An arginine, with its long aliphatic stem and charged tip, sits beside a tyrosine on a β-strand of our target, a YopX domain-containing protein from Clostridiaceae. The structures discussed here are computational predictions, and the effects on binding are computed at their interfaces rather than measured.

The target sequence: MELFIYKTYNDWYRDKPTEIIEGEIVNLYNGLIAIDTFIDGKSYRQLFSTKNNFAMLYKLPYGFLSFAKEINIYAEVDSWKKSKPEISFKGEICEDECSEGRCVFIDENGYKHYVSLDNIYAVTYERQ

The starting minibinder, 63 residues long: RRRRRRRRRDELILLARANSRKNLAELLENVERLYGRDYDIDVDVKRKGDDFSVTIDLTAKRQ

Folding the sequences together gives this model.
Amino acid sequence: MELFIYKTYNDWYRDKPTEIIEGEIVNLYNGLIAIDTFIDGKSYRQLFSTKNNFAMLYKLPYGFLSFAKEINIYAEVDSWKKSKPEISFKGEICEDECSEGRCVFIDENGYKHYVSLDNIYAVTYERQ
Amino acid sequence: RRRRRRRRRDELILLARANSRKNLAELLENVERLYGRDYDIDVDVKRKGDDFSVTIDLTAKRQ
């Protein structure tokens, strides 16, 4: 499995990953993603976080969303006022993994996204 | 005469980076929360400019 890392907003907006890390992906929650490797009889775990990276995403190994709704991301107040999000996804918010500085969602293509809100004005989504 | 069996304790090496002292503190707090119950934690932090390179050696506690 591949973890796509975007160190900055610009990398993420242009969909140009800063790094792509291959390995076994483990969700440690609280915005922590691990990549596990085994070298010379020792277990190594690399930790990645939305504290150090603008965004991270990976393809889930299972299935499809039962219901996908529009998720709108506004980087600036002017974009929010004009109702013109810089980027939109169709998917489902993972509210139990969201926090004050982090939005987590699964898109319609089965990618799970972890996005830092430090440089994001607003995220809007339909709740049901 | 009894020979003591040498036992390997399970070891996990965490590799991480932090881009501020606040984020370093939060990382270490998360590591303690995730592993502190079952592992002895040995932390090595190296500063590179404004970034911290963190290596954490987790050794399973003896029962």

Each design is made from the best one so far, the baseline, and every substitution is in the binder.

The first design makes R17K in the binder's first strand. The starting binder cannot be placed reliably on the target, so Arg17 has no contacts to describe. Introduced here, R17K is a predicted improvement for binding, and it is carried forward. Lys17 makes a backbone hydrogen bond with the target's Asn52, though that hardly explains why lysine should do better than arginine.

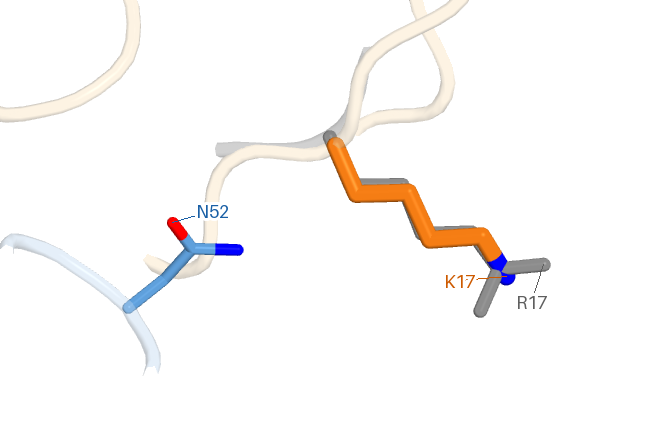
R17K beside the target's Asn52, with the old side chain in gray, the new one in orange and the target's residues in blue. Dashes in these pictures mark polar contacts in a single prediction; the discussion ignores those that don't recur across predictions.

Next come N30D in the first helix, where Asn30 rests against the target's Leu32, and S53E in the third strand, where Ser53 has no consistent partner. The computed call on the pair is favorable, and both join the baseline. Asp30 stays against Leu32 and adds hydrogen bonds to the target's Tyr29 and Asn30, while Glu53 remains unengaged. A carboxylate is a good acceptor for such partners, but neither substitution is tested alone, so the credit cannot be assigned.

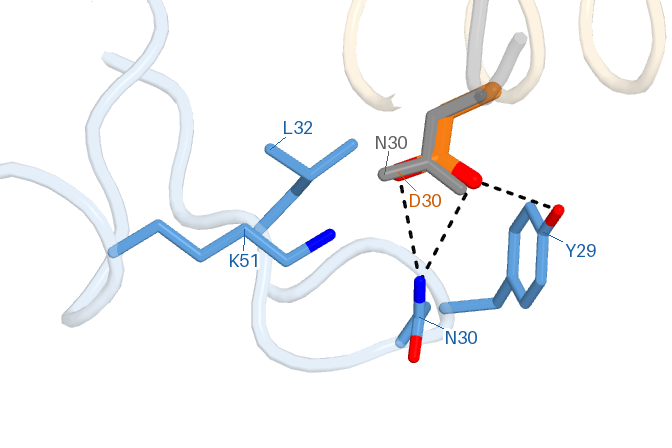
N30D with the target's Tyr29, Asn30, Leu32 and Lys51.

N19Q lengthens a loop residue that lies against the target's Asn52 and makes a backbone hydrogen bond to it. Between N19Q and the baseline, the predicted advantage goes to the baseline by a wide margin. The binder no longer docks convincingly, perhaps because the extra methylene is hard to fit where the loop meets the target.

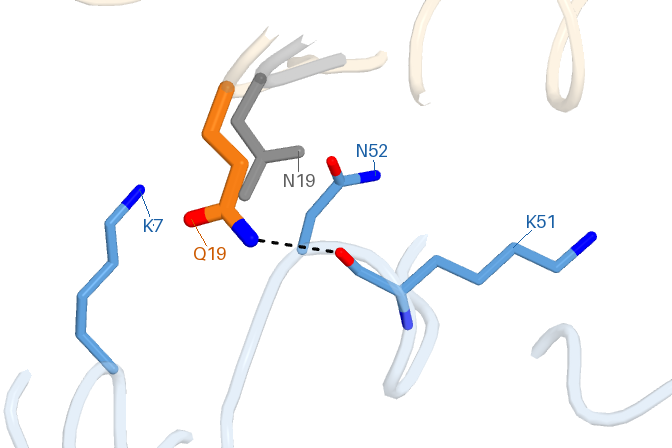
N19Q near the target's Lys7, Lys51 and Asn52.

Another design combines L12D with N19Y. Leu12, in the first strand, lies across the target's Ser43, Tyr44 and Arg45, while Asn19 meets Asn52. Here the pair sharply lowers predicted binding, leaving no trustworthy arrangement of the two chains. Aspartate removes nonpolar surface and forms strands poorly, and tyrosine may crowd the loop. Either could be responsible.

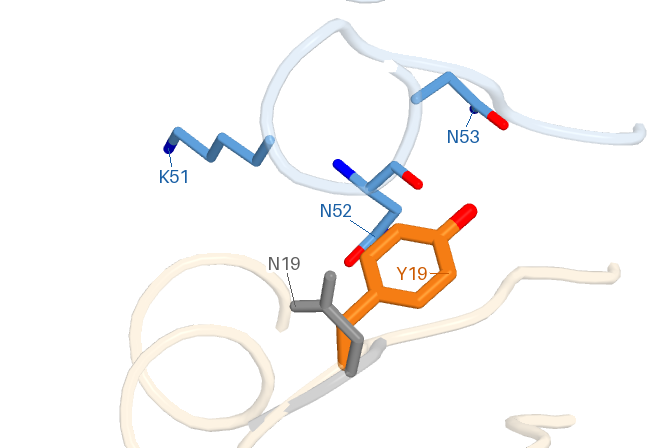
N19Y overlaid on the baseline pose, with the target's Lys51, Asn52 and Asn53.

N19D gives that same neighbor of the target's Asn52 a negative charge with little change in shape. For this binder, N19D is about neutral in the prediction, and the baseline keeps Asn19. Aspartate preserves the Asn52 contacts and adds a salt bridge to the target's Lys7, for no clear gain. Set beside glutamine and tyrosine, it suggests that size matters more than charge here.

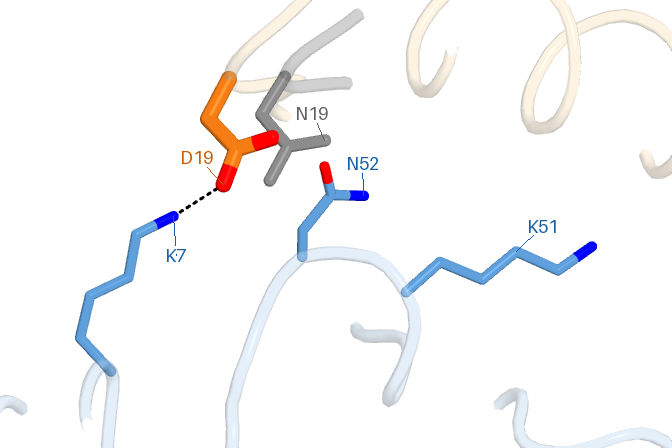
N19D with the target's Lys7, Lys51 and Asn52.

E11R and L14A arrive together in the first strand, where Glu11 grazes the target's Lys42 and Ser43, and Leu14 leans on its Arg45. The change seems to hurt modelled binding badly, and the binder's position becomes uncertain. Putting a positive charge near Lys42 and trimming the side chain that covers Arg45 are both plausible costs, which this design cannot separate.

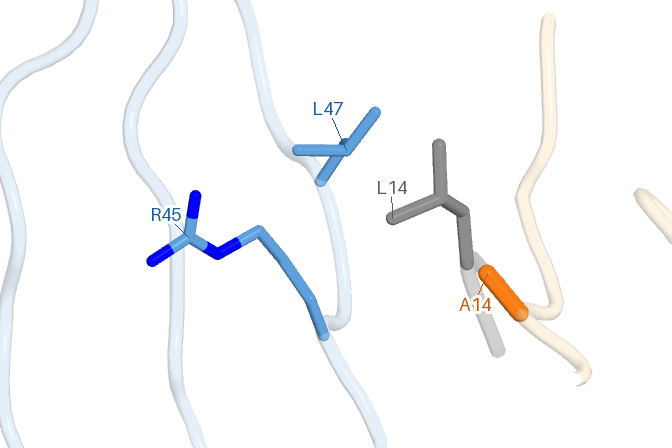
L14A overlaid on the baseline pose, with the target's Arg45 and Leu47.

L15E replaces a leucine whose backbone pairs with the target's Arg45 and Leu47, and which also nestles against Gln46. In this binder, L15E is a large predicted setback, with no dependable complex to inspect. Glutamate could make the same backbone bonds, so I suspect the nonpolar side chain helps hold the pairing together, perhaps by shielding it from water.

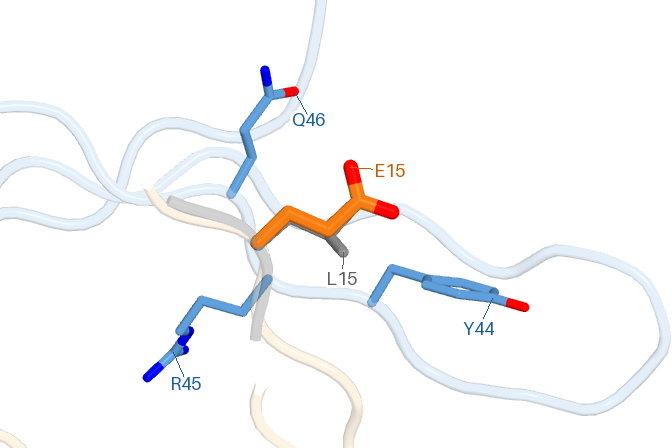
L15E overlaid on the baseline pose, with the target's Tyr44, Arg45 and Gln46.

I13L moves a branch point one carbon outward. Ile13 pairs, backbone to backbone, with the target's Ser43 and Arg45 and sits against Tyr44. Evaluated for predicted binding, I13L is strongly unfavorable. Leu13 keeps the Tyr44 contact and the Arg45 bond but drops the bond to Ser43. Nearby, the binder's Leu12 leaves Tyr44 and its Leu14 reaches the target's Leu47. Isoleucine's β-branch favors an extended backbone, and without it this end of the pairing probably loosens.

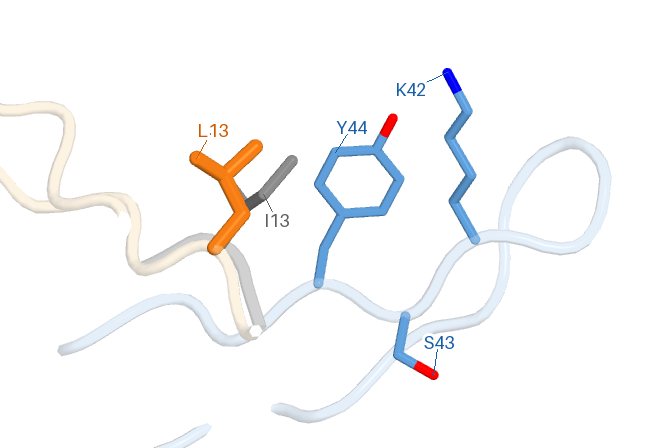
I13L opposite the target's Lys42, Ser43 and Tyr44.

A16I enlarges a first-strand alanine that only brushes the target's Leu47. In the computed comparison, the baseline comes out far ahead. Ile16 does make fuller contact with Leu47, so the contacts do not explain the loss, although the bulk may be awkward to accommodate.

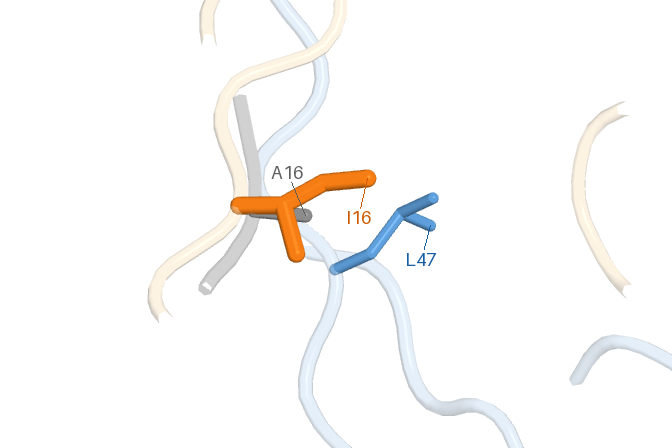
A16I beside the target's Leu47.

I13L then returns with L14F, altering both the isoleucine against the target's Tyr44 and the leucine against its Arg45. Together they greatly lower expected binding, and no well-defined docking emerges. Since I13L fares poorly alone, we learn only that phenylalanine does not rescue it.

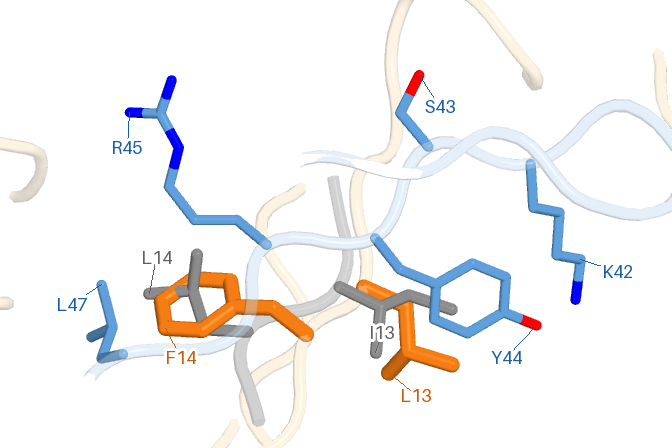
I13L and L14F overlaid on the baseline pose, with the target's Lys42 through Arg45 and Leu47.

E11L puts a nonpolar side chain where Glu11 skims the target's Lys42 and Ser43. For this binder, E11L is predicted to hinder binding severely. Leu11 retains only a glancing contact with Ser43, and the packing shifts: the binder's Leu15 takes over from Leu12 on the target's Tyr44, and Leu14 picks up Leu47. Both designs that remove Glu11 do badly, so its charge may matter, perhaps through a loose attraction to Lys42.

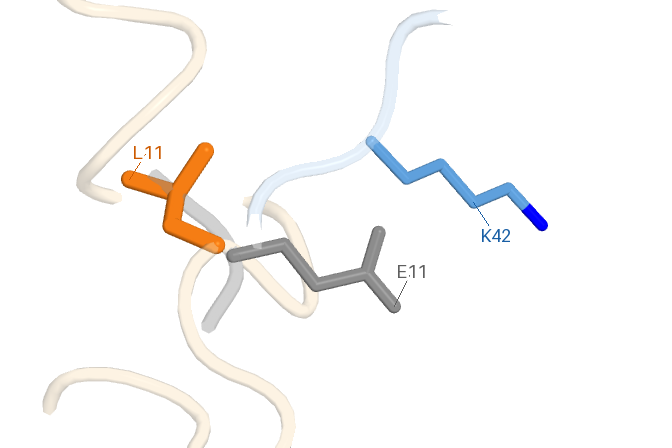
E11L near the target's Lys42.

In the first helix, L34F changes a leucine that touches the target's Tyr29. The substitution seems to hurt a great deal in the prediction, which no longer settles on a binding mode. A rigid aromatic ring may not fit the space that leucine occupies.

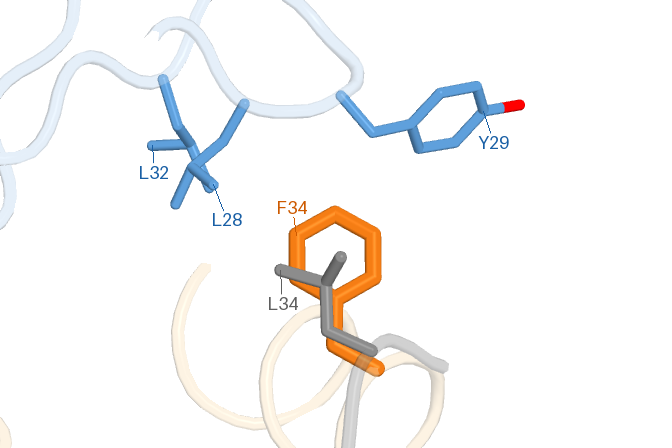
L34F with the target's Leu28, Tyr29 and Leu32.

D51E extends a third-strand aspartate that has no persistent contact with the target. It is a predicted improvement for binding and enters the baseline. Glu51 finds no steady partner in this model either, so the contacts leave the gain unexplained. Glutamate's longer reach and greater tolerance for strands are possible reasons.

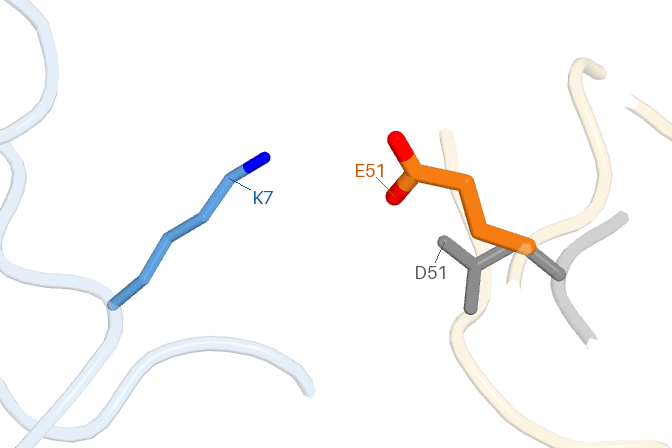
D51E and the target's Lys7.

I13T revisits the isoleucine that pairs with the target's Ser43 and Arg45 and touches Tyr44. The computed call is roughly neutral, so Ile13 stays. Thr13 keeps all those contacts, and the binder's Arg9 gains a hydrogen bond to Ser43. Threonine is polar but β-branched, and its tolerance where leucine fails suggests that branching counts for more than hydrophobicity.

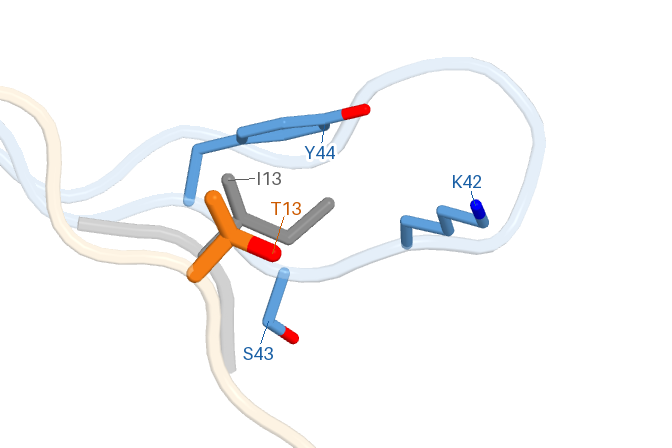
I13T opposite the target's Lys42, Ser43 and Tyr44.

L15R brings a positive charge to the position that pairs with the target's Arg45 and Leu47 and rests on Gln46. The predicted advantage lies heavily with the baseline. Arg15 keeps the backbone bonds but lies against the target's Tyr44 instead of Gln46, and the binder's Leu12 loses that tyrosine. With both charges faring badly, leucine's compact nonpolar side chain is probably what suits this spot.

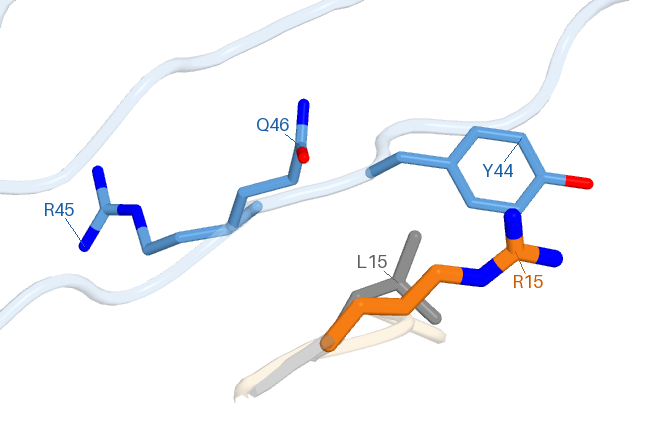
L15R with the target's Tyr44, Arg45 and Gln46.

I41A shortens a second-strand isoleucine that makes no regular contact with the target. Here I41A raises predicted binding, and it is kept. Ala41 is also away from the interface, so any effect is presumably indirect, perhaps through the binder's own packing.

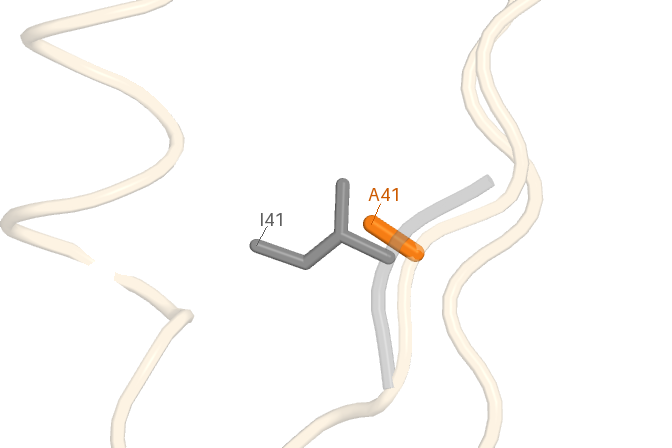
I41A, with no target residue close enough to be drawn.

That design is the best overall. It carries R17K, N30D, I41A, D51E and S53E, docks with confidence, and is predicted to bind far better than the starting binder.

Its sequence: RRRRRRRRRDELILLAKANSRKNLAELLEDVERLYGRDYDADVDVKRKGDEFEVTIDLTAKRQ

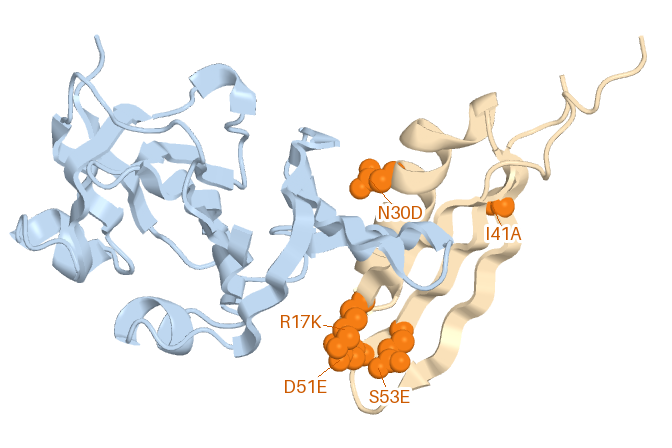
The final complex, with the target in pale blue, the binder in pale orange and the side chains that differ from the start as orange spheres.

What the predictions favor is a binder strand paired with the target's Ser43 to Leu47 through the backbones of positions 13 and 15. They prefer a β-branched residue at 13 and leucine at 15, against Gln46. The binder's Leu12 covers Ser43 and Tyr44 and its Leu14 covers Arg45, though neither is varied alone. Glutamate at 11, alanine at 16 and lysine at 17 beat the alternatives tried. In the final model, Lys17 forms a salt bridge with the target's Glu19, despite lying near the like-charged Lys7.

Around that strand, the favored contacts are mostly polar. A short asparagine or aspartate at binder position 19 meets the target's Asn52. From the binder's helix, Asn23 hydrogen-bonds to the target's Lys51 and Asn52, Glu26 and Asp30 form salt bridges with Lys51, and Tyr35 hydrogen-bonds to Arg45. The binder's Glu51 now pairs with the target's Lys7. The predictions argue against charge at 15, leucine at 11 or 13, and added bulk at 16, 19 or 34, even when the substitution looks conservative.